Interviewer: A binder for this site on NrdI, from Mycobacterium avium, has to cover a hydrophobic patch while accommodating the charged side chains around it, which are costly to take out of water.

The target sequence is: MDSTGRNLVYFSSVSENTHRFVQKLGIPAIRIPLHGRIEVDHPYVLLLPTYGGGRATPDLNAGGYVPKQVIAFLNNEHNRSLIRGVIAAGNNNFGAEFAYAGNVVSRKCGVPYLYRFELMGTQDDVDAVRAGLAEFWKEQTCHQPSLQSL

The starting minibinder, 72 residues long, is: QKLSFEEKMEEFRKLMEKYGGEISEEIYKLFVDLFKKGRSASQFKLNAKLNQQSPELAAAFVELYRQFRAAQ

Here is the predicted structure of the unmutated complex.
Amino acid sequence: MDSTGRNLVYFSSVSENTHRFVQKLGIPAIRIPLHGRIEVDHPYVLLLPTYGGGRATPDLNAGGYVPKQVIAFLNNEHNRSLIRGVIAAGNNNFGAEFAYAGNVVSRKCGVPYLYRFELMGTQDDVDAVRAGLAEFWKEQTCHQPSLQSL
Amino acid sequence: QKLSFEEKMEEFRKLMEKYGGEISEEIYKLFVDLFKKGRSASQFKLNAKLNQQSPELAAAFVELYRQFRAAQ
């Protein structure tokens, strides 16, 4: 595993489903807090839950899908410049809106939507994300002889 | 549970037709890597390419993938 341990940034609501998924990955990750702000200092993949845009209505506007804590995190220009991909959890019952927060982030930040999974995920999802992240960062670091930590 | 690669490919073709997707040489290779060679890391690239064609296709593919795994 890389020595930085800072290539996965995630948010998890009070339900903790996403946090439990990240714990199963068994890799170092940075959690976006429920309160307050953080700044990261190296490239990362973002992992987030999808909030239902239909909490009050079934409309598809983008204002309801991405947690406000993630919006605030990505509105920091420094954090925004370092995102390299997105992974999202969602509810499969929503059809085209399944894990739609990943679509929103991918479009707005210009990064690939790498993986989506249902709710807290299965062990198959954990295995796929762990393997995919390892290969994703292997391609990034194999040809870069150094990354300076800050 | 023991779907052959050819059976998986047929179901994938049906899904692509349903959502108007195109199986390019690159998508075919990624599918082979994932389901014939067992290279799970290829899933990120496949997902990204399906999302580029149609977000709805990419979401539907998750269910198809789960069916392929459950058939094991």

How do the two meet?

Designer: All the structures and outcomes here are computed predictions, so real binding may differ. The binder uses helices 3 and 4. Its F44 sits among the target's I87, L114, Y115, V129, G132 and L133, while its K45, R66 and R69 pair with acidic side chains. Throughout, residues numbered above 72 belong to the target.

Interviewer: What does E56→D/A58→M do in helix 4?

Designer: The mutant is inferior by the score. Originally E56 grazes the target's A96, and A58 its R116. With a shorter acid and a bulkier neighbour, the binder cannot be placed reliably, and such faint starting contacts don't explain why.

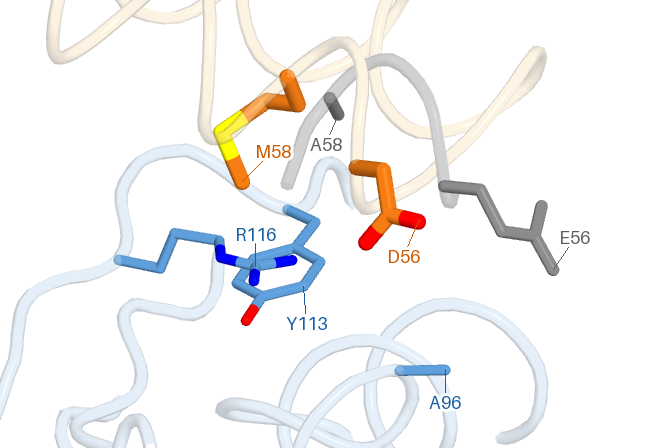
E56→D/A58→M near target A96, Y113 and R116, with old side chains gray, new ones orange and target residues blue. Dashes in these pictures mark polar contacts in a single prediction; a bond that most other predictions lack is treated as absent in the text.

Interviewer: And F44→L/N47→Y, in helix 3?

Designer: That is expected to be a much weaker binder. Leucine offers the hydrophobic patch less surface than phenylalanine, and tyrosine replaces the small amide that hydrogen-bonds to the backbone of target L114. Either could matter, but the mutant's position is too uncertain to tell.

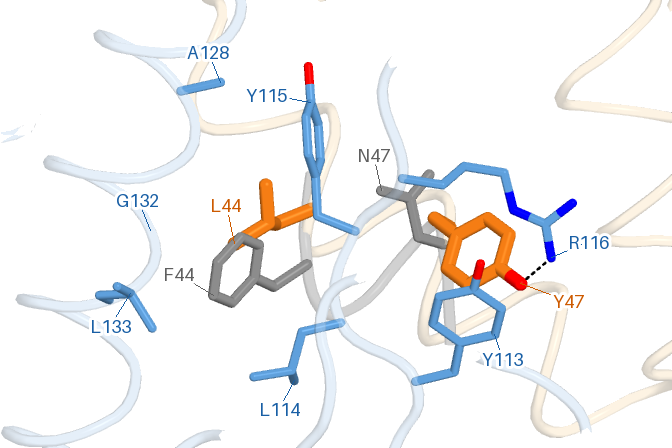
F44→L/N47→Y with target Y113, L114, Y115, G132 and L133.

Interviewer: How about E56→M/V62→L?

Designer: The pair is expected to hurt. Binder V62 rests against the target's F98 and R116, where a longer leucine may fit poorly, and methionine removes a charge at the rim. No dependable arrangement emerges to check either idea.

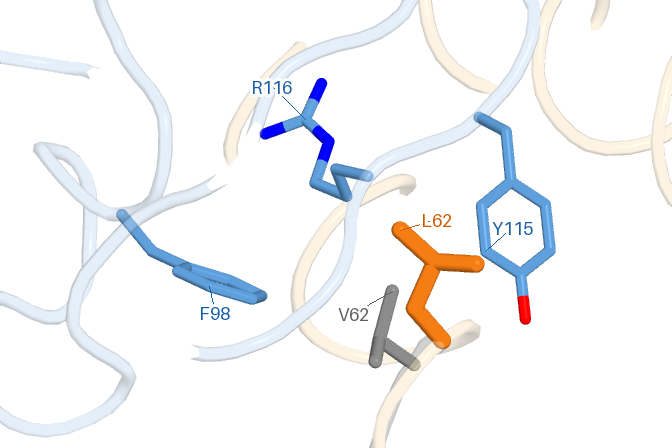
V62→L laid onto the earlier design's pose, beside target F98, Y115 and R116.

Interviewer: What happens with Q43→S/N47→I?

Designer: A weaker binder is expected. Serine has less reach than Q43, which lies against target Y115, and isoleucine cannot make the side-chain hydrogen bond to L114. These are inferences, since the docking is again unresolved.

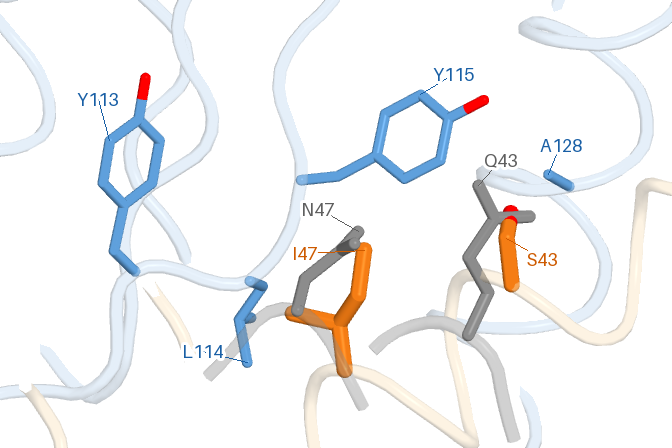
Q43→S/N47→I near target Y113, L114, Y115 and A128.

Interviewer: What about S40→K/N51→H, both on helix 3?

Designer: It is superior by the score and becomes the best design so far. Where S40 only brushed target A131, K40 lies against Y115 and forms salt bridges with D124 and D125. Position 51 trades contact with Y113 and a hydrogen bond to R116 for contact with V111 and P112 and a hydrogen bond to the G110 backbone. The binder also shifts, bringing N47 to the Y113 backbone and parting R66 from E118. Both new side chains look well matched, so neither gets sole credit.

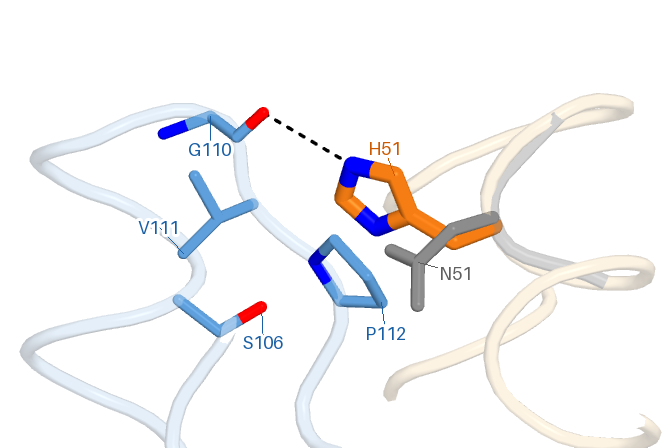
N51→H, with the old binder laid onto the new pose, near target S106, G110, V111 and P112.

Interviewer: From there, what does K40→H/E63→I do?

Designer: It is expected to hurt badly. Histidine, shorter and mostly neutral, loses the salt bridges to target D124 and D125 and merely skims A128. Position 63 has no lasting contact either way, so the lost charge pairing is a plausible cause, though isoleucine may contribute.

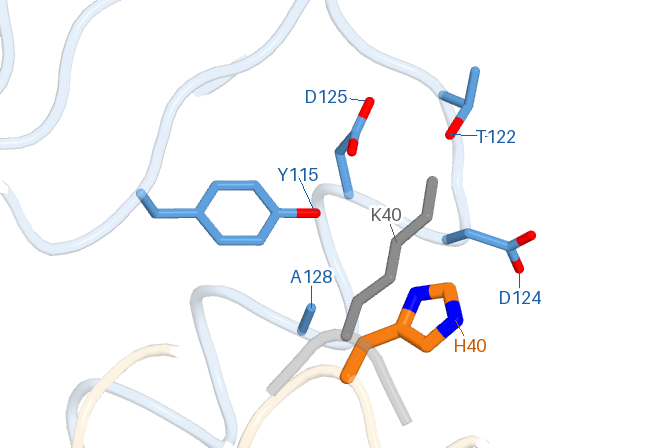
K40→H beside target Y115, D124, D125 and A128.

Interviewer: And R66→F alone?

Designer: By the score, it is inferior. The ring settles against target F98 and R116, where arginine made only glancing contact, but binder K40 loses Y115 and its bridge to D125. A local gain on helix 4 may come at the expense of helix 3.

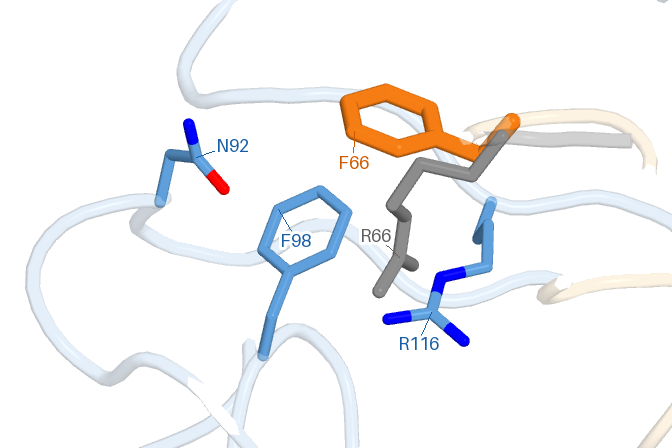
R66→F, with the old binder laid onto the new pose, near target N92, F98 and R116.

Interviewer: How does K40→R/E63→W fare?

Designer: It is about level by the score, and is not carried forward. Arginine keeps a salt bridge to target D125, and tryptophan finds A96. That suggests another long, positive side chain can serve at 40, although the edits could be offsetting each other.

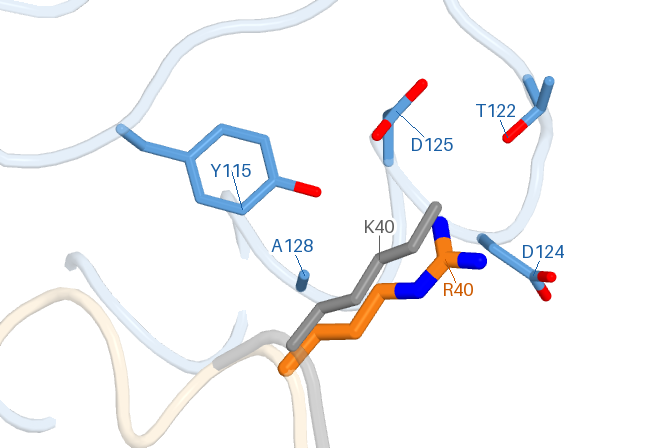
K40→R beside target Y115, D124, D125 and A128.

Interviewer: What of Q43→M/F44→R?

Designer: This mutant is far inferior by the score, and has no trustworthy placement. Arginine would put a charge into the hydrophobic pocket that F44 fills, which is probably costly. Replacing the glutamine beside target Y115 may add to the damage.

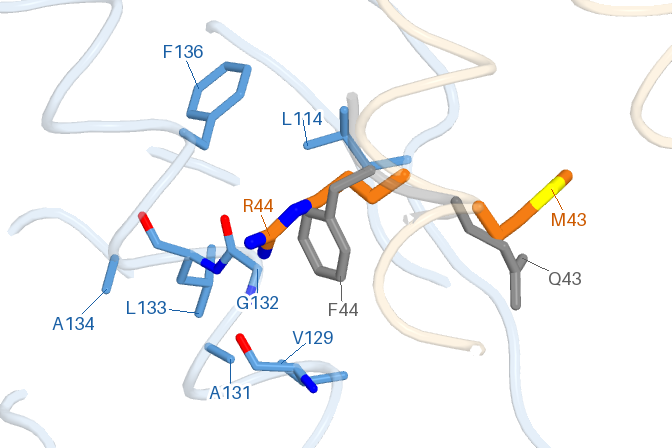
Q43→M/F44→R laid onto the earlier design's pose, near target L114, V129, G132, L133 and F136.

Interviewer: What does E63→N do by itself?

Designer: It is expected to make a weaker binder. E63 has no persistent partner, and asparagine scarcely reaches target N103. The contacts don't account for this result.

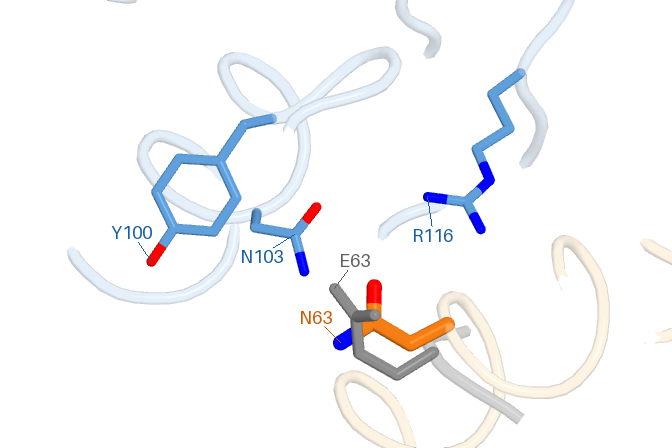
E63→N near target Y100, N103 and R116.

Interviewer: And M16→A, over in helix 1?

Designer: That edit is expected to help, and it joins the best design so far. Neither residue has a stable contact with the target. Elsewhere, binder Q43 gains a hydrogen bond to the R116 backbone, F44 reaches F136 and Y65 meets R116, while K45 loses its bridge to E139. Perhaps the smaller side chain lets the binder's helices settle differently.

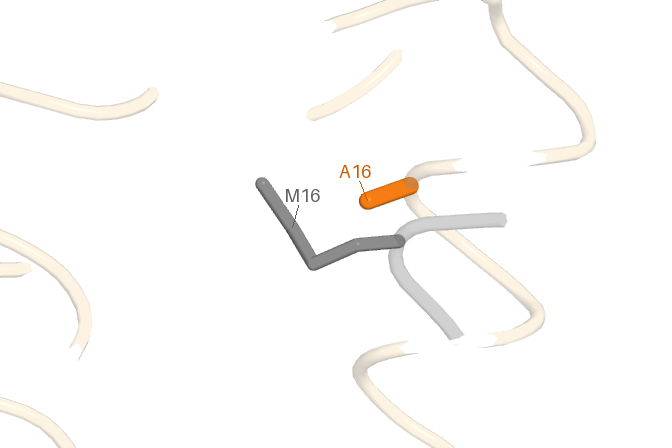
M16→A, with no target residue close enough to be drawn.

Interviewer: What comes of A59→I, in helix 4?

Designer: The result is inferior by the score. Unlike alanine, isoleucine reaches target N103, R107 and Y113. However, the binder shifts, K40 loses its bridge to D125, and Q43 loses its bond to the R116 backbone. The added bulk seems to disturb more than it contributes.

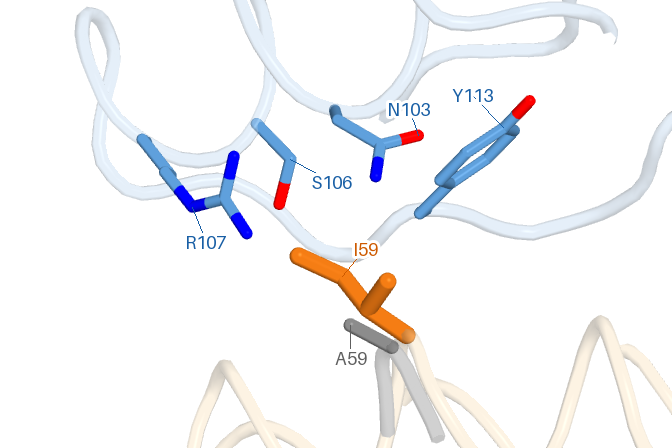
A59→I, with the old binder laid onto the new pose, near target N103, S106, R107 and Y113.

Interviewer: How about H51→V/R69→W?

Designer: A much weaker binder is expected. Valine still meets target P112, but gives up histidine's contact with V111 and its hydrogen bond to G110. Tryptophan retains arginine's contact with F98 and adds a hydrogen bond to N92. The visible losses are at 51, though removing the charge at 69 could also count.

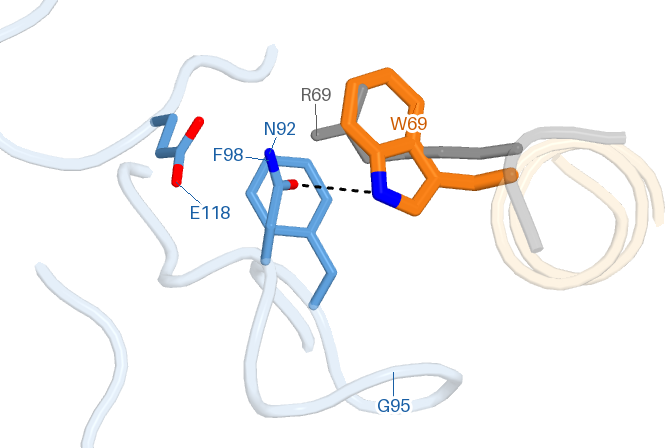
R69→W beside target N92, G95, F98 and E118.

Interviewer: And F44→W/R66→A?

Designer: Together they are expected to hurt a great deal. Tryptophan touches the same pocket residues as phenylalanine. In the best design so far, R66 hydrogen-bonds to the target's A96 backbone, pairs with E97 and leans on Y100, and alanine loses all of that. This loss could be responsible, as could crowding by the larger ring.

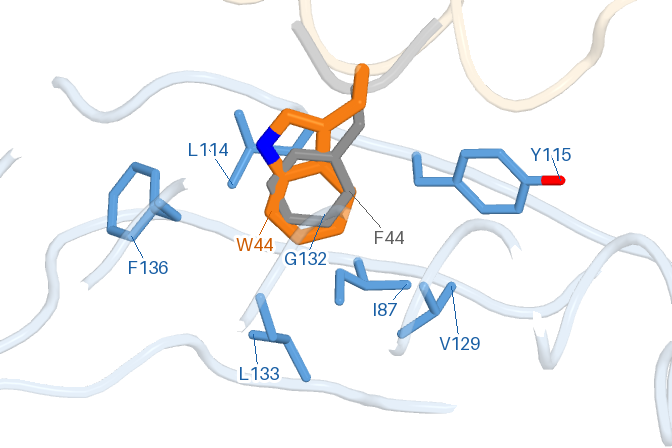
F44→W among target I87, L114, Y115, V129, G132, L133 and F136.

Interviewer: What does Q43→M do on its own?

Designer: It is far inferior by the score. Methionine stays against target Y115, but the hydrogen bonds to R116 disappear. The binder shifts, and its N47 loses the bond to the Y113 backbone. As the two side chains are similar in size, glutamine's polar amide is probably what matters.

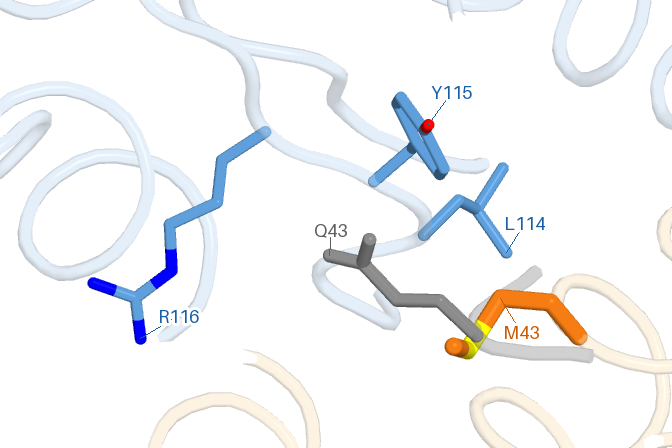
Q43→M beside target L114, Y115 and R116.

Interviewer: What happens with R66→E/A70→K?

Designer: This is expected to be a stronger binder, and it becomes the best design so far. Position 66 leaves target A96, E97 and Y100 to lie against F98 and form a salt bridge with R116. K70 just grazes G95, where alanine had no regular contact. Binder A41, A48 and H51 add packing, although the K40 bridge to D125, the Q43 bond to the R116 backbone and the F44 contact with F136 go. The new charge pair is an appealing explanation, but it is not isolated from K70.

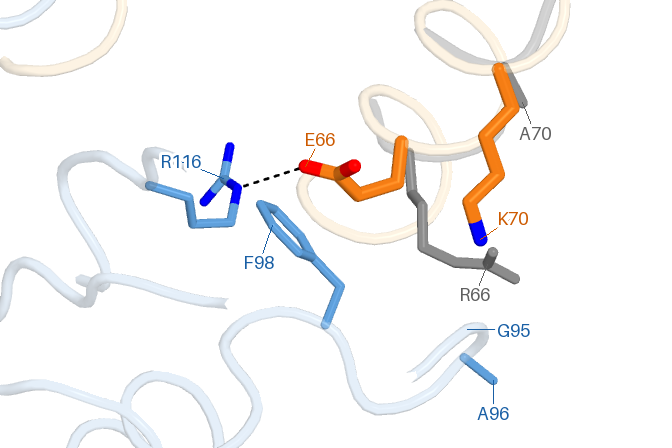
R66→E/A70→K, with the old binder laid onto the new pose, near target G95, A96, F98 and R116.

Interviewer: And A48→G/K70→N?

Designer: Those edits are expected to hurt. The A48 methyl group fits against target P112 and F136, whereas glycine hardly reaches P112. Asparagine drops the faint contact with G95, and binder K45 loses a bridge to E135. Glycine may both leave a gap and loosen helix 3, though the edit at 70 may share the blame.

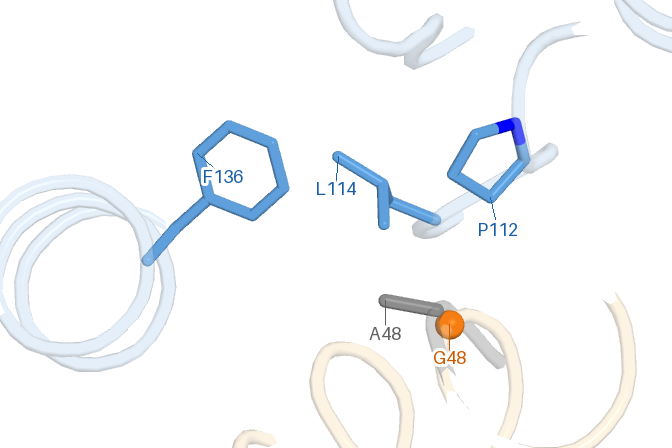
A48→G near target P112, L114 and F136.

Interviewer: Which design comes out best overall?

Designer: The one carrying M16→A/S40→K/N51→H/R66→E/A70→K. It is far superior to the start by the score, and its interface is predicted with confidence.

Its sequence is: QKLSFEEKMEEFRKLAEKYGGEISEEIYKLFVDLFKKGRKASQFKLNAKLHQQSPELAAAFVELYEQFRKAQ

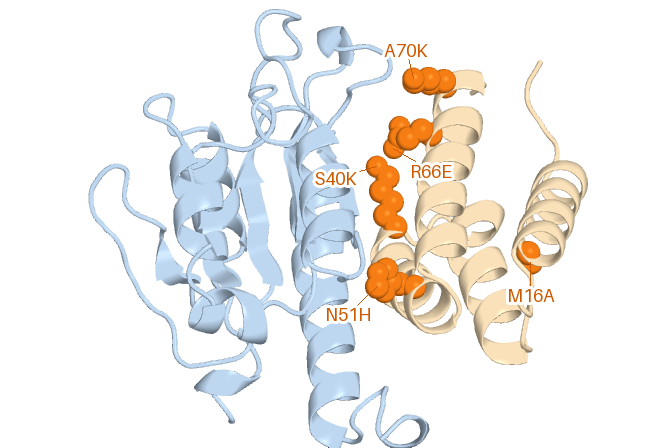
The whole final complex, with the target pale blue, the binder pale orange and side chains that differ from the start as orange spheres.

Interviewer: So what does this target want from a binder?

Designer: The predictions favor a hydrophobic anchor flanked by hydrogen-bonding side chains. On binder helix 3, F44 fills the pocket around target L114, V129 and L133, with the small A41 and A48 fitting close by. Q43 bonds to R116, N47 to the backbone of Y113 and L114, and H51 to the backbone of the loop at V111.

Around that core, they favor complementary charges: a long, positive side chain at binder position 40 near target D124 and D125, lysines at 45 and 49 for E135 and E139, and glutamate at 66 for R116. On helix 4, V62 also lies against Y113 and R116, and R69 bonds to N92. Away from the interface, alanine is preferred to methionine at 16.

Single edits argue against replacing the amide at 43 with a hydrophobic side chain, adding hydrophobic bulk at 59 or 66, and putting asparagine at 63. Paired edits suggest, less directly, keeping F44, N47, A48 and H51. In these predictions, an extra local contact can be outweighed by changes elsewhere, so each edit is best judged across the whole interface.